# Replacements in an antibody Fv designed against a RelE/ParE family toxin

Target, a type II toxin-antitoxin system RelE/ParE family toxin from Robiginitomaculaceae: MRRVKWAEKAEAEFLEAIDYISDDNPNAAEAVRQRIIETANLLGRRPIGRPGRMLNVYEKTVLKTSYILAYEVTDEEINIIRVIHSAQNWTPQNWPKD

Starting Fv: VH: QVQLVQSGAEVKKPGSSVKVSCKASGGLSKVKKLSWVRQAPGQGLEWMGWIRTSRGKTNYAQKFQGRVIITADESSNTAYMELNSLKSEDTAVYYCAKQELIGELTPDDPATYVLDIWGQGTMVTVSS VL: DIVLTQTPLSLPVSLGDQASISCRSSQSLLHSNGGTYVHWYLQKPGQSPKLLIYKTSTRASGVPDRFSGSGSGTDFTLKISRVEAEDLGVYFCSQYSQSLGFTFGAGTKLELK

In silico complex, binder last:
Amino acid sequence: MRRVKWAEKAEAEFLEAIDYISDDNPNAAEAVRQRIIETANLLGRRPIGRPGRMLNVYEKTVLKTSYILAYEVTDEEINIIRVIHSAQNWTPQNWPKD
Amino acid sequence: QVQLVQSGAEVKKPGSSVKVSCKASGGLSKVKKLSWVRQAPGQGLEWMGWIRTSRGKTNYAQKFQGRVIITADESSNTAYMELNSLKSEDTAVYYCAKQELIGELTPDDPATYVLDIWGQGTMVTVSS
Amino acid sequence: DIVLTQTPLSLPVSLGDQASISCRSSQSLLHSNGGTYVHWYLQKPGQSPKLLIYKTSTRASGVPDRFSGSGSGTDFTLKISRVEAEDLGVYFCSQYSQSLGFTFGAGTKLELK
């Protein structure tokens, strides 16, 4: 079981996503918030993601949402580094680095 | 760091309109959601509405529906609040404020909104 | 509608006093998971309001630890353990709801005796 932590950029992206959805549908924003948090916590318990677009970065889709968690794995930790809207076209060359 | 700088004081006659500007130094794109709040002399604070600056979606307090228009112009980094059909009771200081979502990364801590950066205020006096 | 009622409306103090300001909501602000949120703003003389405490009890950046907030449901309190001259001004409690936006209490003026 690995500890789940969030990079500062991932926290900001998470809150921005929820803020944006809430303009039109506050109930949907709350549902998406819950699903993202649940998915992140599950990553600490189970290896459920897949290798991502970047070397050593994994990705997990957040079911019933348009969001993807990008994360790193060590022996002790899951580090959520990005919260990405699935419509964005990220490649290794244009992946934001932190 | 964003600062909000508002237009100067105005004196208006009843029945006219006023348009107050709020310029975001550092860029309006960093002020994703902006609220307008007014304060009559010696009185409390009254929320008027918010705007999503990137897309122009607004939500107005029911009291101001039909009289207030909030807009944003990203090219000039400026938001505006226009209040129509002015009455003497509209005499107040008008503030713009950055609306910020805050929340924790736990399931039992729902997000909420605060107003964390305020403009200096614009006095609007309505008198005949 | 949610009405926030602050008491007292005026609070005369001497420097060094403990001060306590009450905010009462006309409806419960209790979330289904037990969270409740009132926010506090301070407006010093001649200045814009400034966020002081959010989520009932969390101090905003730079706010001294002599400020504390508490409460749940309908009853919320802001306390100042030792009033300093820079603390004088008007304190507003606030809440946000999706249907109403922001609502504010009428304010409590903290002033010297």

The site comprised target Trp6, on a strand, and helical residues from Glu11 to Glu38, mixing acidic and hydrophobic side chains. Numbering ran sequentially along each chain. All structures and binding effects came from computational prediction, not experiment. Each mutant was built on and compared with the incumbent, the best design so far.

## Heavy-chain R52S, light-chain Y96F

Heavy-chain Arg52 formed salt bridges with target Asp19 and Asp23 and contacted Tyr20; light-chain Tyr96 made no stable contact. Against the target, the R52S/Y96F form was predicted to perform worse than the incumbent. Ser52 only grazed Asp23 and Phe96 remained uninvolved, suggesting that serine was too short to replace the lost interactions.

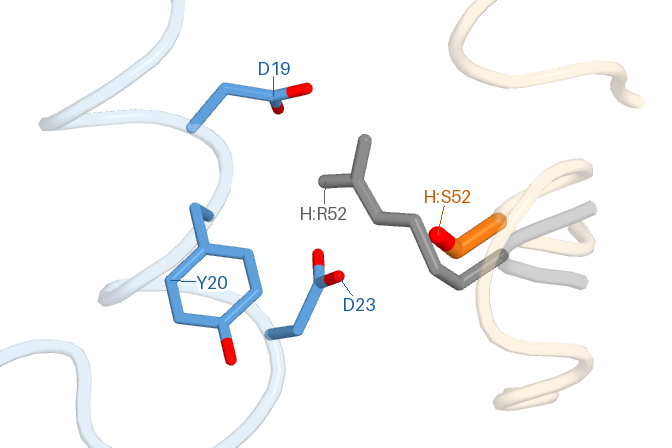
Heavy-chain R52S beside target Asp19, Tyr20 and Asp23, with the old side chain gray, the new orange and target residues blue. Only one of the repeated predictions is pictured each time, with dashes for its possible hydrogen bonds; only those that persist from model to model count as bonds in the text.

## Heavy-chain K33R and Y113N

Heavy-chain Lys33 paired with target Asp23, and Tyr113 hydrogen-bonded to target Asp19 and Ser22. After K33R/Y113N, predicted affinity was far lower. No reliable binding mode emerged. Arginine preserved the charge, so losing tyrosine's reach was a plausible but untested cause.

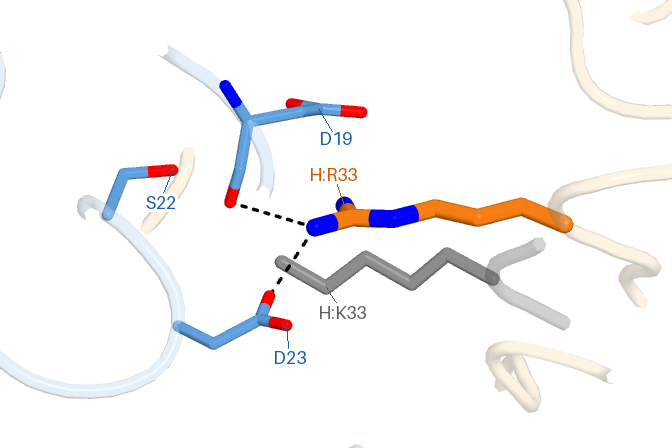
Heavy-chain K33R with target Asp19, Ser22 and Asp23.

## Heavy-chain W50Y and P107L

Heavy-chain Trp50 rested against target Asp23; Pro107 contacted target Ile37 and bonded through its backbone to Arg33. Carrying W50Y/P107L, the mutant was predicted to bind like the incumbent, which was retained. Tyr50 hydrogen-bonded to Asp23, and Leu107 added target Gln34 and Glu38. Lost packing, of heavy-chain Lys32 on target Glu16 and heavy-chain Leu101 on target Ile18, may have offset these gains.

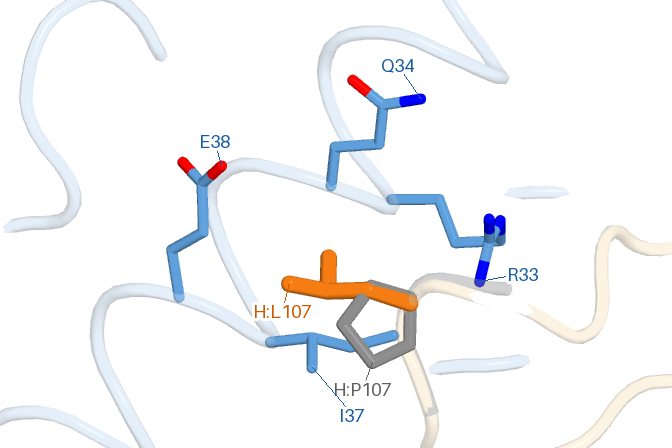
Heavy-chain P107L with target Arg33, Gln34, Ile37 and Glu38.

## Heavy-chain W50K and S54F

Heavy-chain Trp50 lay against target Asp23, whereas Ser54 had no persistent partner. The W50K/S54F mutant lost much of its predicted affinity. The complex could not be modelled confidently. Lysine's charge might have suited Asp23, but removing the ring or enlarging residue 54 perhaps disturbed the loop.

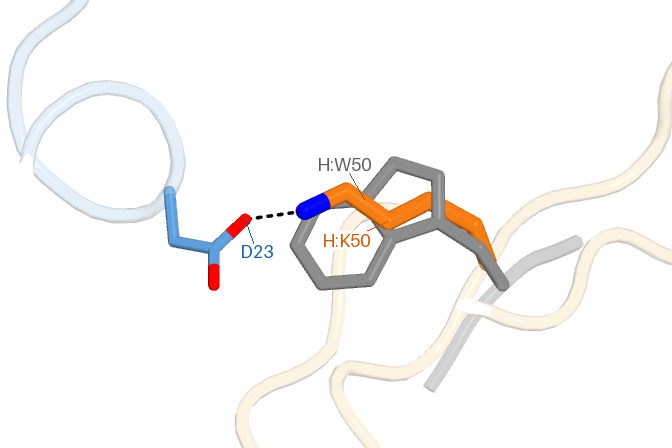
Heavy-chain W50K with target Asp23.

## Heavy-chain S54T and P110H

Heavy-chain Ser54 lacked stable contacts, and Pro110 brushed target Glu30 and Arg33. S54T/P110H left modelled engagement comparable to the incumbent's and was not adopted. Both positions remained peripheral, probably explaining the tolerance. A backbone bond to Arg33 shifted from heavy-chain Pro107 to Glu104.

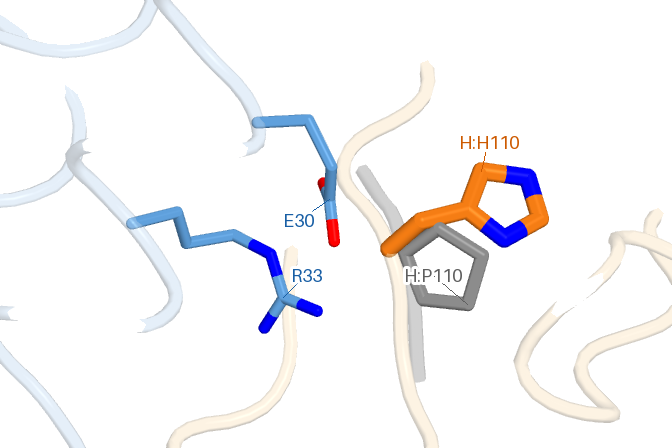
Heavy-chain P110H with target Glu30 and Arg33.

## Heavy-chain P107W, light-chain Q98I

Heavy-chain Pro107 engaged target Arg33 and Ile37; light-chain Gln98 contacted target Pro26. The P107W/Q98I form was predicted to perform worse than the incumbent. These contacts persisted and Trp107 added target Gln34, so the contacts did not explain the decline.

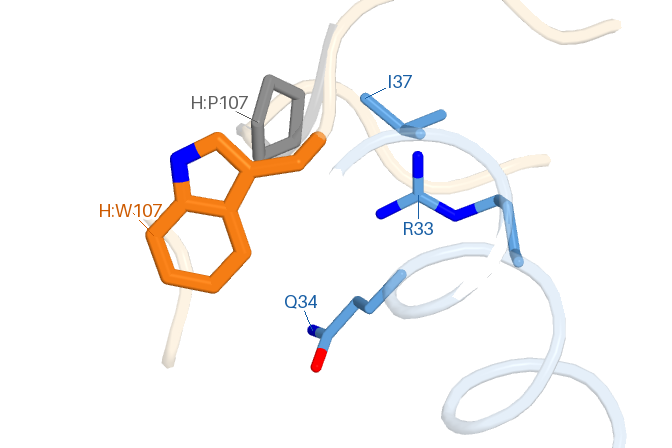
Heavy-chain P107W with target Arg33, Gln34 and Ile37.

## Heavy-chain E104S, light-chain N33V

Heavy-chain Glu104 skimmed target Arg33 and Ile37, and light-chain Asn33 skimmed target Gln34. After E104S/N33V, predicted affinity was higher, and this mutant became the incumbent. Ser104 bonded through its backbone to Arg33 and Val33 packed against target Glu30, although heavy-chain Lys32 lost packing on target Glu16. Either new contact, or shedding negative charge near an acidic surface, could have helped.

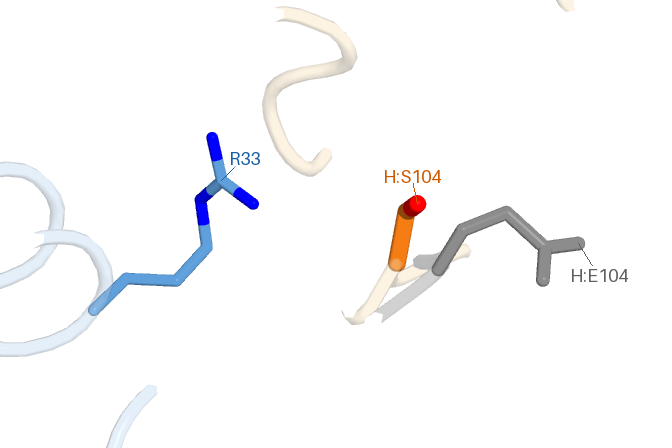
Heavy-chain E104S with target Arg33.

## Heavy-chain W50N and R52N

Heavy-chain Trp50 contacted target Asp23, while Arg52 bridged target Asp19 and Asp23. Carrying W50N/R52N, the mutant was predicted to bind far worse than the incumbent. Asn50 lost contact and Asn52 only hydrogen-bonded to Asp23. Heavy-chain Lys33 picked up Asp19, but heavy-chain Leu105 left target Glu11. Shrinking both side chains probably left Asp23 poorly enclosed.

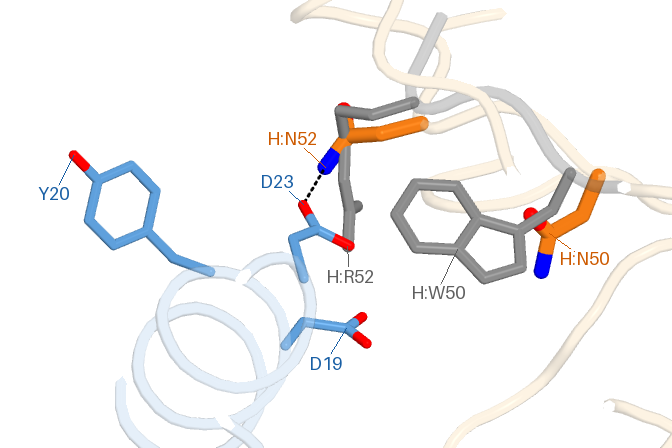
Heavy-chain R52N and W50N with target Asp19, Tyr20 and Asp23.

## Heavy-chain G103L and A111S

Heavy-chain Gly103 and Ala111 lightly touched target Leu15 and Arg33, respectively. The G103L/A111S mutant gained predicted affinity and became the incumbent. Leu103 packed against target Phe14, Leu15, Ile18 and Arg33, while Ser111 stayed marginal. Covering this largely hydrophobic patch was the likely benefit, though neither replacement was tested alone.

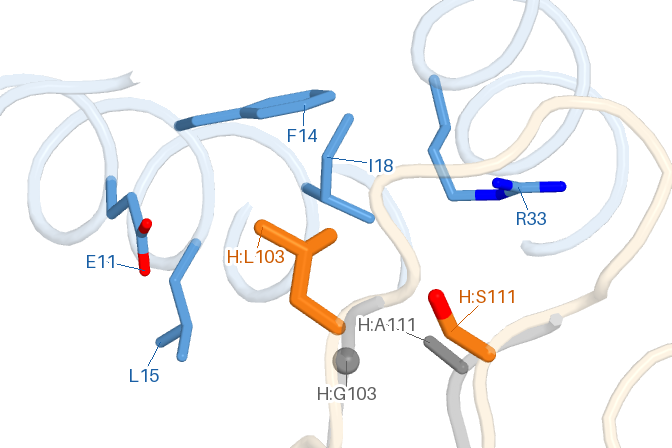
Heavy-chain G103L and A111S with target Glu11, Phe14, Leu15, Ile18 and Arg33.

## Heavy-chain R52N and D109E

Heavy-chain Arg52 paired with target Asp19 and Asp23; the Asp109 backbone bonded to target Arg33. With R52N/D109E, modelled engagement was about unchanged, and the incumbent stood. Glu109 kept the backbone bond, and Asn52 hydrogen-bonded to Asp23. Heavy-chain Lys33 gained a salt bridge to Asp19 and heavy-chain Arg55 packed on Asp23, apparently compensating for the arginine in this background.

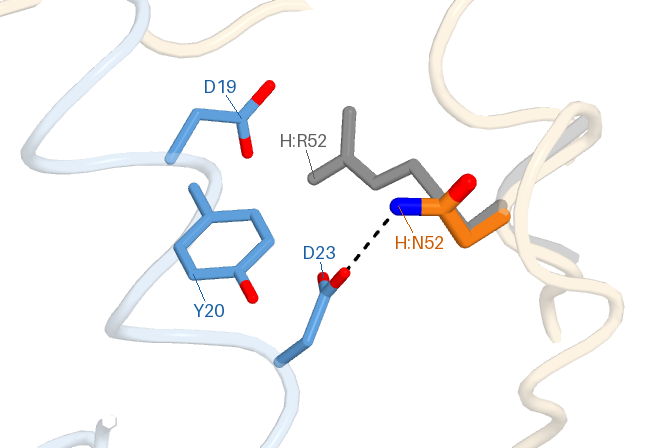
Heavy-chain R52N with target Asp19, Tyr20 and Asp23.

## Heavy-chain K57N and L103Y

Heavy-chain Lys57 contacted target Asp23 and paired with Asp24; heavy-chain Leu103 covered target Phe14, Leu15, Ile18 and Arg33. The K57N/L103Y form was predicted to perform far worse than the incumbent. Asn57 hydrogen-bonded to Asp23 but lost Asp24. Tyr103 hydrogen-bonded to target Glu11 but lost Ile18 and Arg33. The new bonds seemingly could not replace the salt bridge and packing.

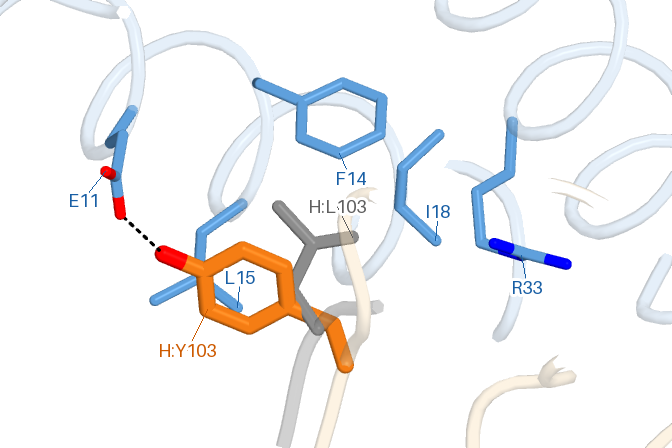
Heavy-chain L103Y with target Glu11, Phe14, Leu15, Ile18 and Arg33.

## Heavy-chain R52N and L101W

Heavy-chain Arg52 bridged target Asp19 and Asp23, and Leu101 lay against target Leu15, Ile18 and Asp19. After R52N/L101W, predicted affinity was far lower. Asn52 held Asp23 and heavy-chain Lys33 again took up Asp19, but Trp101 lost Asp19. Since R52N had been tolerated alongside D109E, the bulky indole was the likelier cause.

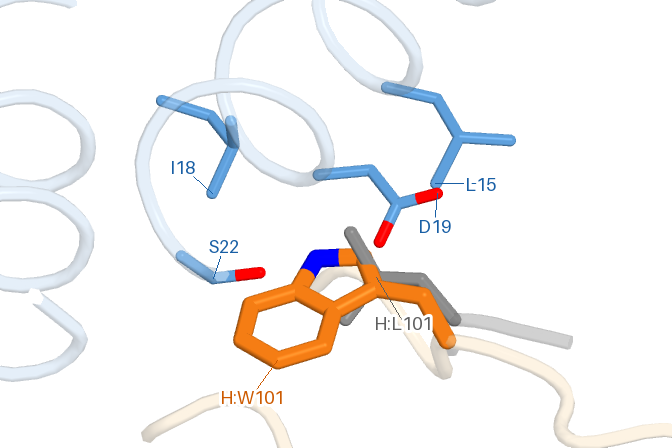
Heavy-chain L101W with target Leu15, Ile18, Asp19 and Ser22.

## Heavy-chain K32I and L105V

Heavy-chain Lys32 paired with target Glu16, and Leu105 contacted target Trp6, Glu11 and Phe14. Carrying K32I/L105V, the mutant was predicted to bind far worse than the incumbent. Ile32 could form no salt bridge, and the shorter Val105 reached only Phe14. Together these losses probably outweighed new contacts elsewhere with target Asp19 and Asp23.

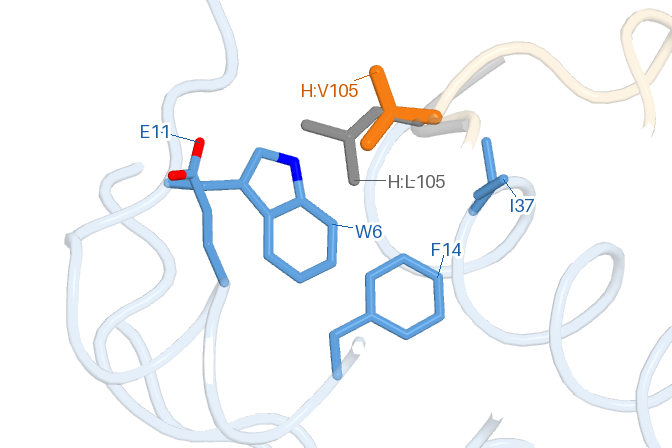
Heavy-chain L105V with target Trp6, Glu11, Phe14 and Ile37.

## Heavy-chain K32I and R52P

Heavy-chain Lys32 paired with target Glu16, and Arg52 with target Asp19 and Asp23. The K32I/R52P mutant lost predicted affinity. Ile32 packed on Asp19 and Pro52 on Asp23, which heavy-chain Lys57 no longer touched. Heavy-chain Lys33 engaged Asp19 closely, but apparently could not offset the removal of both positive charges.

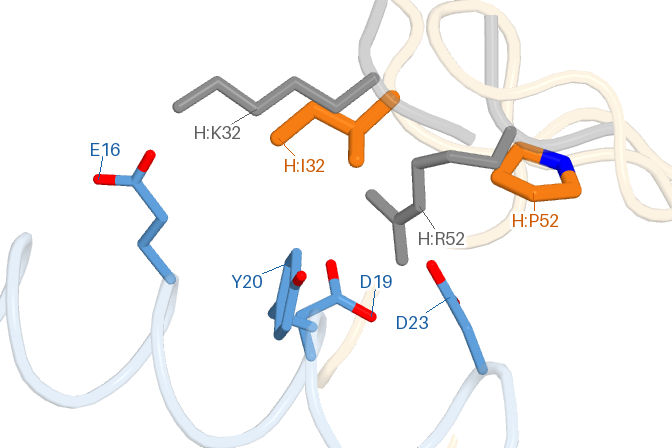
Heavy-chain R52P and K32I with target Glu16, Asp19, Tyr20 and Asp23.

## Heavy-chain P107L, light-chain Q98S

Heavy-chain Pro107 contacted target Ile37 and bonded to Arg33; light-chain Gln98 touched target Pro26. P107L/Q98S improved modelled engagement, and this mutant became the incumbent. Leu107 lost the backbone bond but spanned target Gln34, Ile37 and Glu38, while Ser98 retained Pro26. Broader packing may have helped, but P107L had been neutral alongside W50Y, so its partner or the background may have mattered.

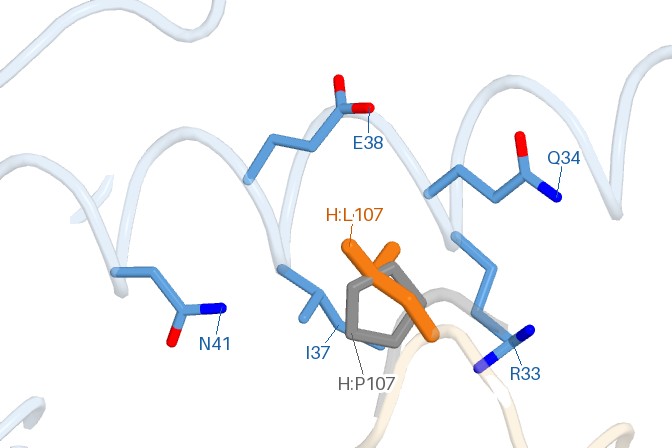
Heavy-chain P107L with target Arg33, Gln34, Ile37, Glu38 and Asn41.

## Heavy-chain L103V and T106S

Heavy-chain Leu103 covered target Phe14, Leu15, Ile18 and Arg33, and the Thr106 backbone bonded to Arg33. The L103V/T106S form was predicted to perform worse than the incumbent. Ser106 kept its bond and heavy-chain Asp109 gained one to Arg33, but Val103 lost Ile18. As Tyr103 had also missed Ile18, leucine's shape probably fitted best.

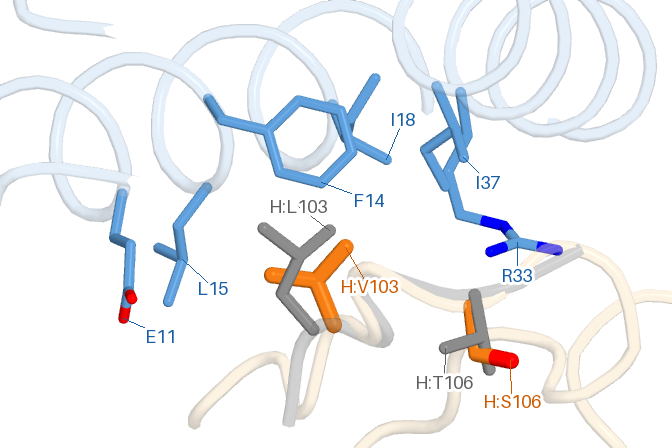
Heavy-chain L103V and T106S with target Glu11, Phe14, Leu15, Ile18, Arg33 and Ile37.

## Final design and preferences of the site

The best design carried heavy-chain G103L, E104S, P107L and A111S with light-chain N33V and Q98S. It was predicted to bind far better than the starting Fv, with a confidently modelled interface.

Final Fv: VH: QVQLVQSGAEVKKPGSSVKVSCKASGGLSKVKKLSWVRQAPGQGLEWMGWIRTSRGKTNYAQKFQGRVIITADESSNTAYMELNSLKSEDTAVYYCAKQELILSLTLDDPSTYVLDIWGQGTMVTVSS VL: DIVLTQTPLSLPVSLGDQASISCRSSQSLLHSVGGTYVHWYLQKPGQSPKLLIYKTSTRASGVPDRFSGSGSGTDFTLKISRVEAEDLGVYFCSQYSSSLGFTFGAGTKLELK

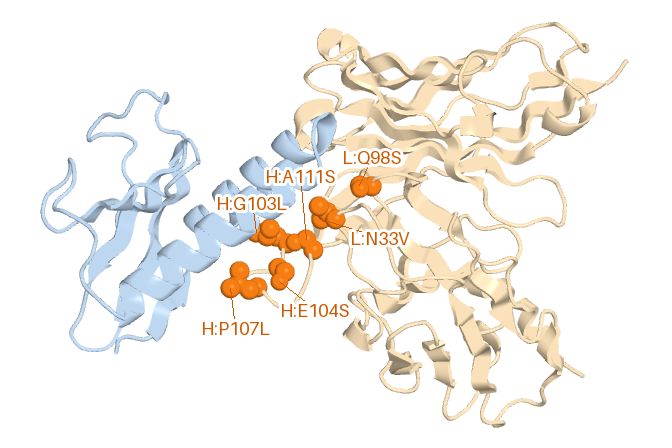
The final complex, with the target pale blue, the binder pale orange and side chains differing from the start as orange spheres.

With all replacements made in pairs, individual preferences remained inferences. The predictions favored positive charge at heavy-chain 32, 33, 52, 55 and 57, facing target Glu16, Asp19, Asp23 and Asp24, although Asn52 could be tolerated when neighbors compensated. They also favored an aromatic ring at heavy-chain 50 and retaining heavy-chain Tyr113 against target Asp19 and Ser22.

Leucines at heavy-chain 101, 103, 105 and 107 suited the surface spanning target Trp6, Phe14, Leu15, Ile18 and Ile37. The backbone of heavy-chain Ser104 and Thr106 held target Arg33, while small side chains at light-chain 33 and 98 met target Glu30 and Pro26. The predictions argued against large aromatics at heavy-chain 101, 103 or 107, valine at 103 or 105, and removing charge at 32 or 57.